# Substitutions in a minibinder against the TIR domain of TIR2

The target is the TIR domain of TIR2, a putative cyclic ADP-D-ribose synthase from Cytobacillus dafuensis.

Target sequence: KVYDVFISHSYKDSSVIKKIIKAFNKLSISIYCDWTSDSDFLKRELVSEYTKVVLKKRIEQSKNIVFVKTDNSLESHWVRFELDYSRELGKTLFCINLSDEAEGECNVLQFDVKNETISWTTGLVK

Starting 73-residue minibinder: LSESDLKGMSIEDLKREMRRLFPGYEDDEEKKKVYDQFKEAEELYKNGANPSSIKIMLKFALSEMARLIESRQ

Predicted complex (target, then binder):
């Protein structure tokens, strides 16, 4: 099973993540979205090594990684783990920046909240 | 453009569709900006960028072009 995109995000941003997923789905871009950070998270905390194995597998199955950069996701241990592993694998990283921090080394996507559309500017990838 | 229209399109299909939507002689600055983004993605493809990443970029540009065309109606 292969996904076009793995979305790395904080569960605290679920409202905007649902909108972003909708925008990707409209373009027939298949998505893995990890919901392990929702209301069942405490149960999965007891098997944290299993969670890492699943996340690594899903990242491996994804052609591209989209990092939804927010104040919440910047503080997320799981997001950091996911991004670190994605970089180890050399995955193409797209970034949707919804925070005050400057852009990092990733292809920048812009999310229009009102129109629920995604566009992009010149990326860092050659 | 709908989800079903984009399903299964190759990069060449996406390029053909953009040429159909914007033949290149229309005097509309917003459409020209979107077309330029599409051309940038095409150049990245020619220079060996990951085809999957390019498809994502081209799909977003096509979607925005279609939206602009619809909004001008």
């Amino acid at each position: 099973k292969v996904y076009d995109v793995f979305i790395s995000h904080s569960y605290k941003d679920s409202s905007v993540i649902k909108k972003i997923i909708k925008a990707f789905n409209k373009l027939s871009i298949s998505i893995y979205c990890d919901w392990t950070s929702d209301s069942d998270f405490l149960k999965r905390e007891l098997v944290s090594e299993y969670t890492k194995v699943v996340l690594k597998k899903r990242i491996e199955q994804s052609k591209n990684i989209v990092f939804v950069k927010t104040d919440n996701s910047l503080e997320s241990h799981w997001v950091r783990f996911e991004l670190d592993y994605s970089r180890e694998l050399g995955k193409t990283l797209f970034c949707i920046n919804l925070s005050d921090e400057a852009e990092g080394e990733c292809n920048v996507l812009q999310f229009d909240v009102k129109n629920e559309t995604i566009s992009w500017t010149t990326g860092l990838v050659k | 453009l709908s989800e079903s229209d984009l399903k299964g399109m190759s990069i060449e299909d996406l390029k053909r569709e953009m040429r159909r939507l914007f033949p290149g002689y229309e005097d509309d600055e917003e459409k020209k900006k979107v077309y330029d983004q599409f051309k940038e993605a095409e150049e990245l493809y020619k220079n060996g960028a990951n085809p999957s990443s390019i498809k994502i970029m081209l799909k977003f540009a096509l979607s925005e072009m279609a939206r602009l065309i619809e909004s001008r109606q």

The site on the target comprises a helix end and the following loop (F24 to I29), a patch around K63, N64, T92 and F94, and a C-terminal stretch that includes I118, W120 and V125. The binder meets it with helices 2 and 3 and an N-terminal loop.

All structures and binding effects described here are computed predictions, not experimental measurements. Each round makes one substitution in the incumbent, the best design so far, and only a predicted improvement is carried forward.

## Round 1: F60->Y

F60->Y is predicted to give a far worse binder. On binder helix 3, F60 rests against target F24, L27, I29 and I118, whereas the tyrosine variant has no reliable bound pose. The added hydroxyl may be costly to bury among these nonpolar side chains.

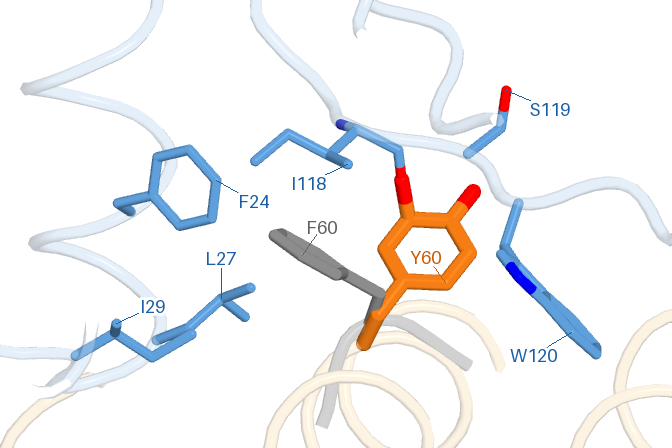
F60->Y near target F24, L27, I29 and I118, with the old side chain gray, the new one orange and target residues blue. The close-ups each come from a single predicted structure, whose polar contacts are dashed; the discussion ignores those that don't recur across predictions.

## Round 2: I56->S

For I56->S, the prediction is sharply reduced binding. Binder I56, on helix 3, contacts target I29 and N64; with serine, the complex cannot be modelled with confidence. A small polar side chain probably leaves this central space unfilled.

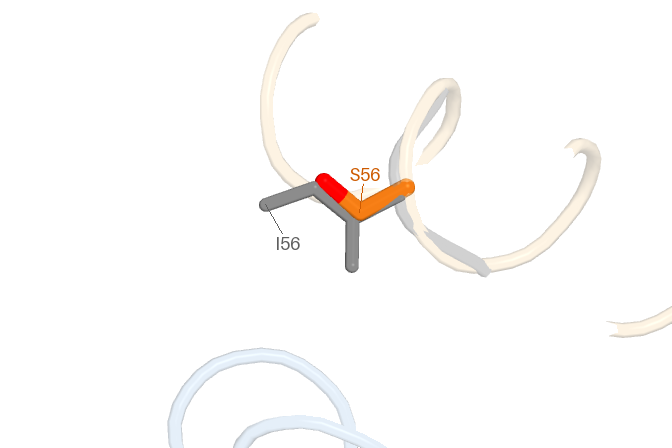
I56->S, with the old binder laid onto the new pose and no target residue close enough to draw.

## Round 3: N50->Y

Relative to the incumbent, N50->Y makes a poorer predicted binder. N50, in a binder loop, only grazes target K63 and T92. Tyrosine settles against K63, and binder Q37 gains contact with target T121 and T122. These added contacts do not explain the decline.

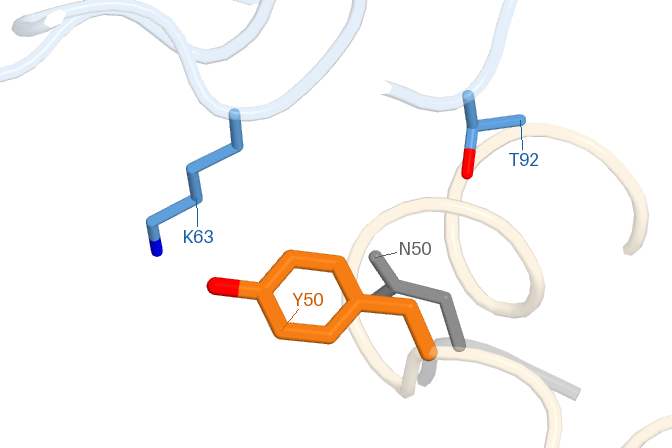
N50->Y beside target K63 and T92.

## Round 4: A41->M

In silico, A41->M looks about even with the incumbent and is not kept. On binder helix 2, alanine scarcely reaches target W120. Methionine lies against the ring and binder A49 picks up target V125, but the extra nonpolar contact brings no evident benefit.

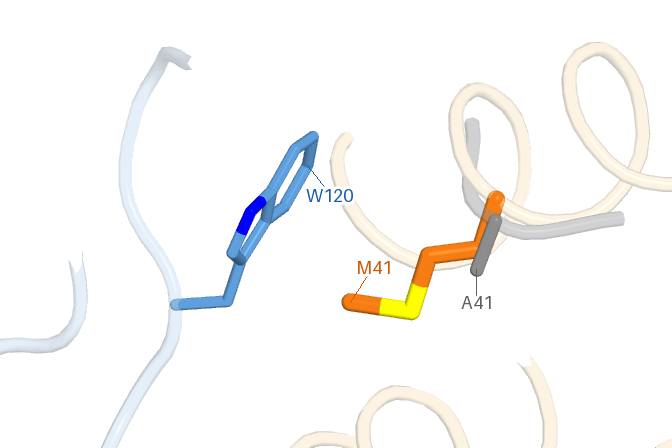
A41->M beside target W120.

## Round 5: S63->V

S63->V is expected to give a worse binder. Both side chains touch target L27 from helix 3. With valine, however, binder Q37 and K59 lose their hydrogen bonds to the backbone of target W120 and S28, respectively. The branched side chain may shift how the binder sits.

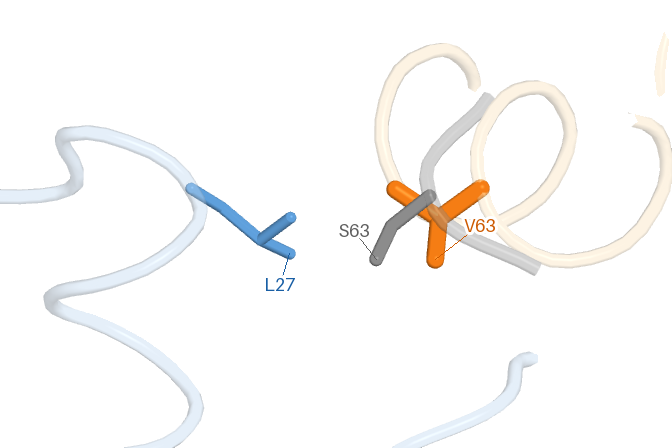
S63->V beside target L27.

## Round 6: F60->W

The prediction for F60->W is a large loss of binding. Phenylalanine's fit against target F24, L27, I29 and I118 gives way to an uncertain pose. Tryptophan is also aromatic, but its larger ring system and polar NH may not suit this patch.

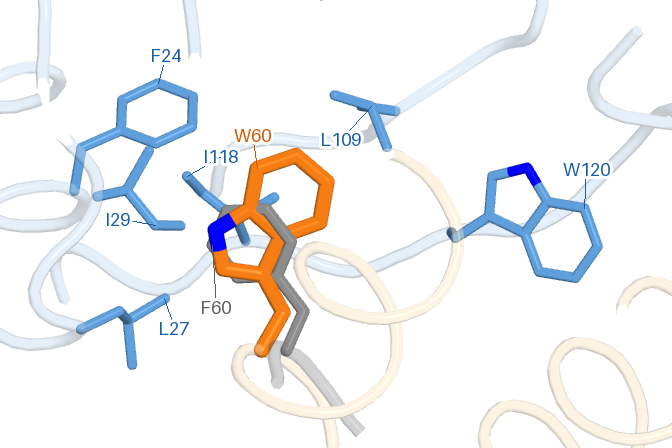
F60->W among target F24, L27, I29, L109, I118 and W120.

## Round 7: L44->E

Compared with the incumbent, L44->E makes a roughly equivalent predicted binder, so leucine stays. On binder helix 2, L44 contacts target V125. Glutamate instead meets target L124 and forms a salt bridge with K126, while binder Q37 and E40 add hydrogen bonds to the target backbone. The cost of drawing a charge partly out of water may offset these gains.

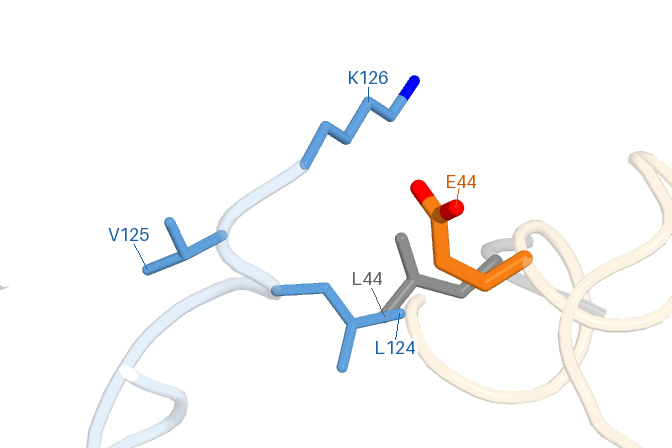
L44->E near target L124, V125 and K126.

## Round 8: K59->R

As modelled, K59->R is a major downgrade. From binder helix 3, K59 hydrogen bonds to the backbone of target L27 and S28 and lies along L27 and I29. Arginine keeps the charge but yields no dependable pose, suggesting that lysine's compact tip fits the end of the target helix better than a broad guanidinium group.

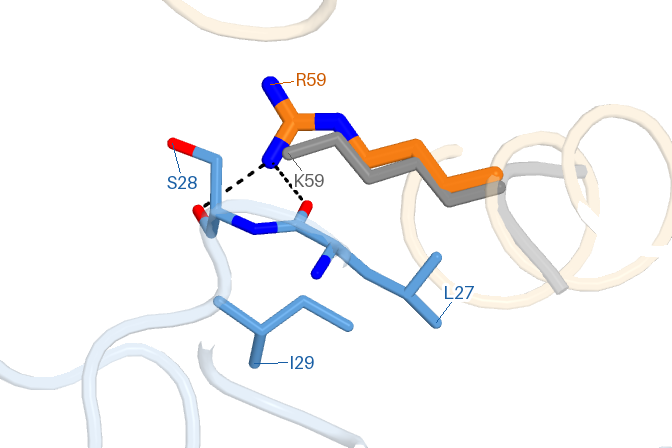
K59->R near target L27, S28 and I29.

## Round 9: L6->W

L6->W is predicted to give a worse binder. Either residue contacts target L27 from the binder's N-terminal loop. With tryptophan, binder E3 gains hydrogen bonds, but binder F60 loses contact with target I29. Bulk at the edge may disturb the central packing.

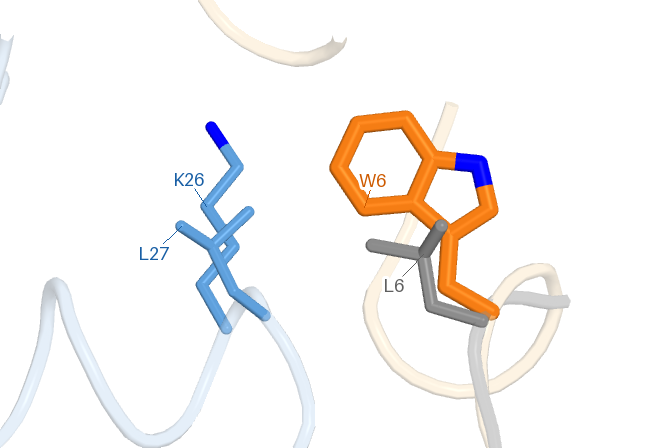
L6->W beside target K26 and L27.

## Round 10: M57->I

For M57->I, the prediction is enhanced binding, and this variant becomes the incumbent. Both residues pack from helix 3 against target F94 and W120, so the contacts alone do not explain the gain. Isoleucine is less flexible and may give up less freedom on settling against these rings.

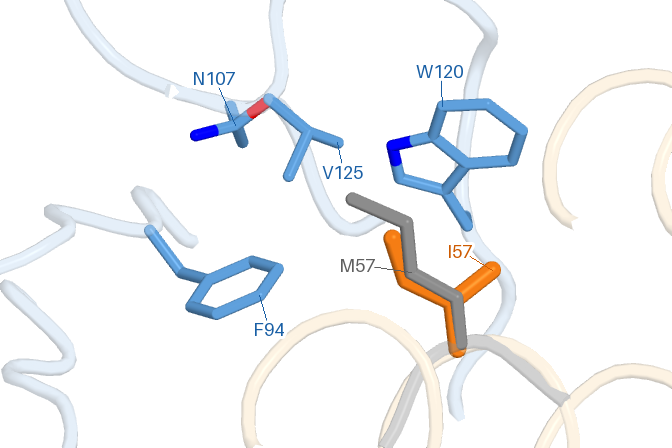
M57->I near target F94, N107, W120 and V125.

## Round 11: E3->L

Against the new incumbent, E3->L makes a poorer predicted binder. Binder E3 contacts target K26 and S28 and shares a backbone-to-backbone hydrogen bond with K26. Leucine only brushes target K26 and L27, and binder L6 also leaves L27. The loss of a main-chain bond suggests that the N-terminal loop moves.

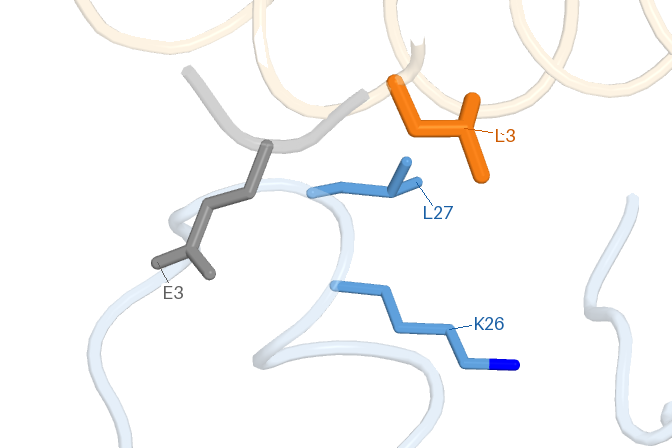
E3->L near target K26 and L27, with the old binder laid onto the new pose.

## Round 12: F60->K

In silico, F60->K looks like a severe downgrade. Phenylalanine covers target F24, L27, I29 and I118, but the lysine variant cannot be placed reliably. Those side chains offer no partner for a buried charge, which likely accounts for the result.

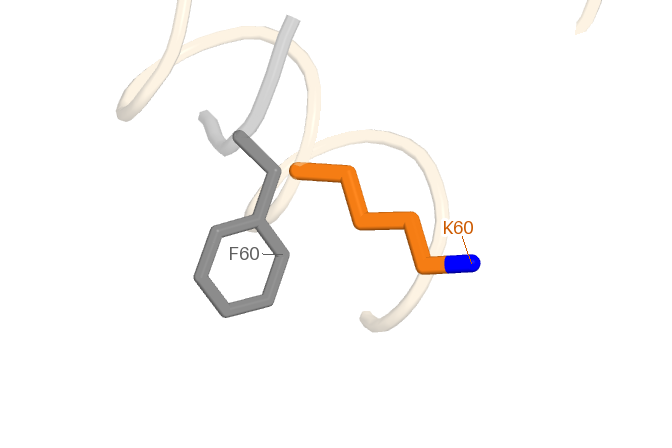
F60->K, with the old binder laid onto the new pose and no target residue near enough to show.

## Round 13: E40->A

E40->A is predicted to be about neutral and is not retained. On binder helix 2, glutamate touches target W120 and T122, while alanine keeps only W120. The carboxylate therefore appears to contribute little.

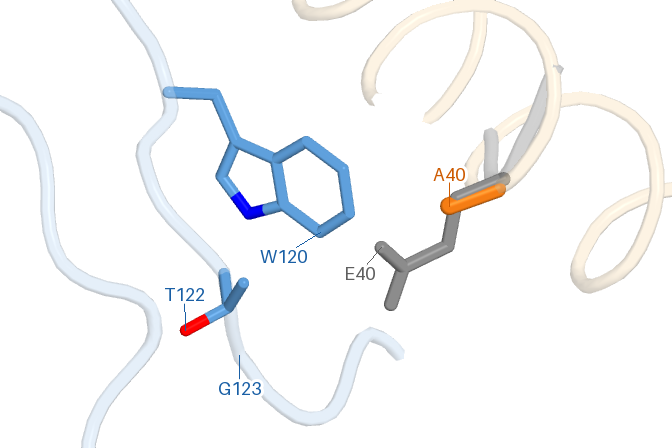
E40->A near target W120, T122 and G123.

## Round 14: Q37->F

The prediction for Q37->F is greatly reduced binding. Binder Q37, on helix 2, hydrogen bonds to the backbone of target W120 and rests on W120 and T122. With phenylalanine, no trustworthy pose emerges, plausibly because the ring adds bulk and cannot replace the amide's hydrogen bond.

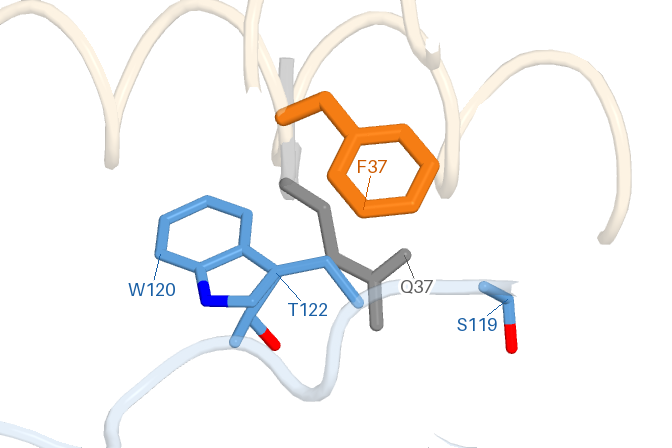
Q37->F near target S119, W120 and T122.

## Round 15: I57->Y

Relative to the incumbent, I57->Y makes a far poorer predicted binder. Isoleucine contacts target F94 and W120; tyrosine hydrogen bonds to W120 and reaches V125 but gives up F94. Binder E40 and S63 also lose contact with target W120 and L27, respectively. The rigid ring seems too large for a space that accepts methionine or isoleucine.

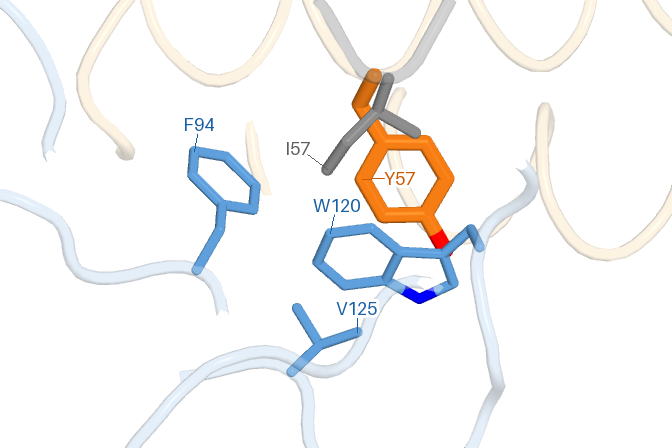
I57->Y among target F94, W120 and V125.

## Round 16: A49->W

As modelled, A49->W is a downgrade. A49, in a binder loop, makes only marginal contact with target V125. Tryptophan spreads over target N107, L124 and K126, but binder S63 parts from target L27. Added bulk on one side may tilt the binder away from the other.

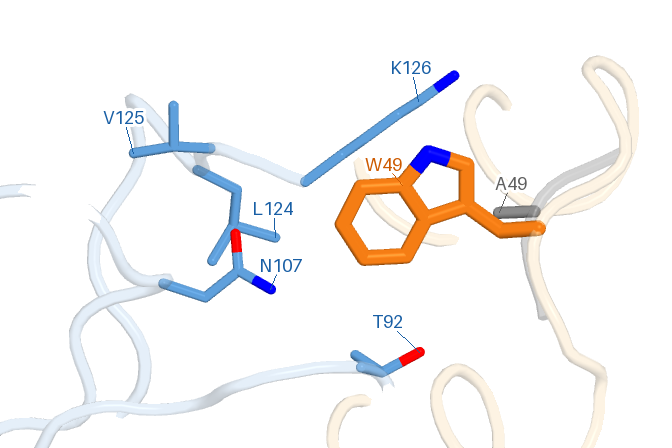
A49->W near target T92, N107, L124, V125 and K126.

## Round 17: L44->Q

L44->Q is predicted to give a better binder and joins M57->I in the incumbent. Leucine lies against target W120 and V125. Glutamine instead hydrogen bonds to the backbone of target G123 and V125 and contacts L124, while binder I54 picks up V125. A neutral amide can donate hydrogen bonds as well as accept them, which may explain why it helps where glutamate does not.

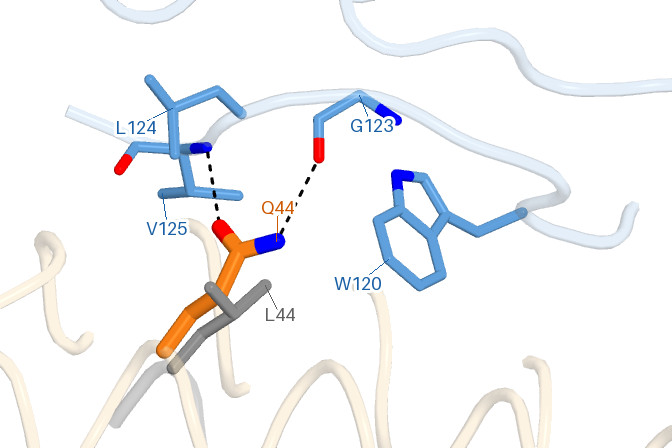
L44->Q near target W120, G123, L124 and V125.

## Round 18: F60->I

For F60->I, the prediction is slightly enhanced binding, and the substitution is kept. Of phenylalanine's target partners, isoleucine retains I118 and exchanges F24, L27 and I29 for L109 and S119. Binder Q44 and R67 gain target V125 and T117, respectively, while binder S63 loses L27. Unlike tyrosine, tryptophan and lysine, isoleucine is both compact and wholly nonpolar, which may let helix 3 settle toward the target strands.

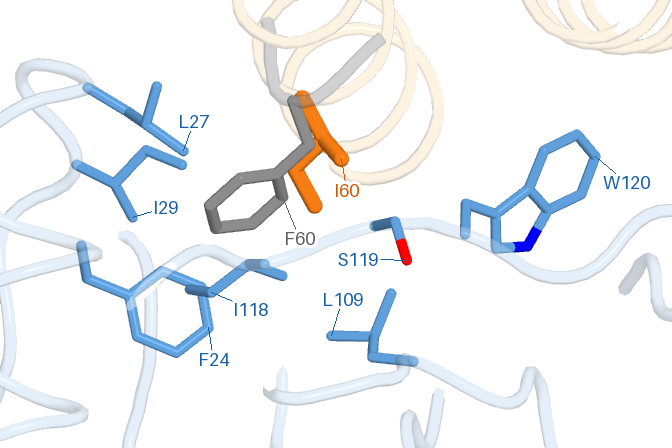
F60->I among target F24, L27, I29, L109, I118 and S119.

## The final design: L44->Q, M57->I and F60->I

The best design overall carries these three substitutions. It is predicted to bind far better than the starting design, and its interface is modelled with confidence.

Final sequence: LSESDLKGMSIEDLKREMRRLFPGYEDDEEKKKVYDQFKEAEEQYKNGANPSSIKIILKIALSEMARLIESRQ

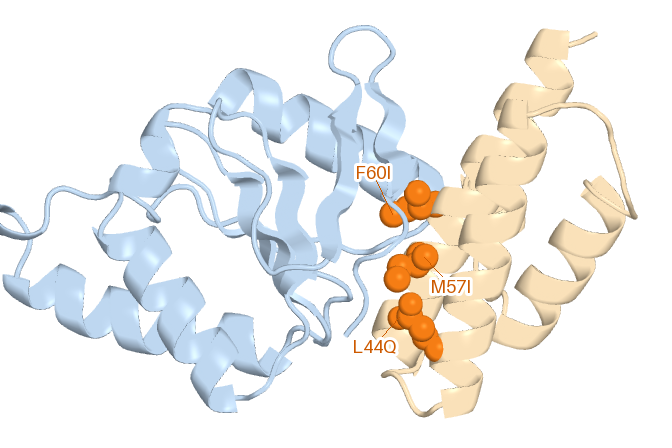
The final complex, with the target pale blue, the binder pale orange and the side chains that differ from the start as orange spheres.

## What the target wants from a binder

The predictions favor medium-sized nonpolar side chains along binder helix 3: I56 against target I29, N64 and F94, I57 against target F94 and W120, and I60 against target L109 and I118. Phenylalanine serves nearly as well at position 60.

Around this core, they favor polar groups that reach the target backbone: binder Q37 to target W120, binder K59 to target L27 and S28, and the main chain of binder E3 to target K26. Glutamine is also preferred at binder position 44, although in the final model it packs against target V125 without its earlier hydrogen bonds. Binder S52 and S53 hydrogen bond to target N64, but their importance is untested.

The changes to avoid most, by prediction, are a larger or charged residue at binder position 60, serine at 56, tyrosine at 57, arginine at 59 and phenylalanine at 37. Large aromatics at loop positions 6, 49 and 50, leucine at 3 and valine at 63 carry smaller penalties, while alanine at 40, methionine at 41 and glutamate at 44 make little difference. Across these models, fit appears to matter more than added contact.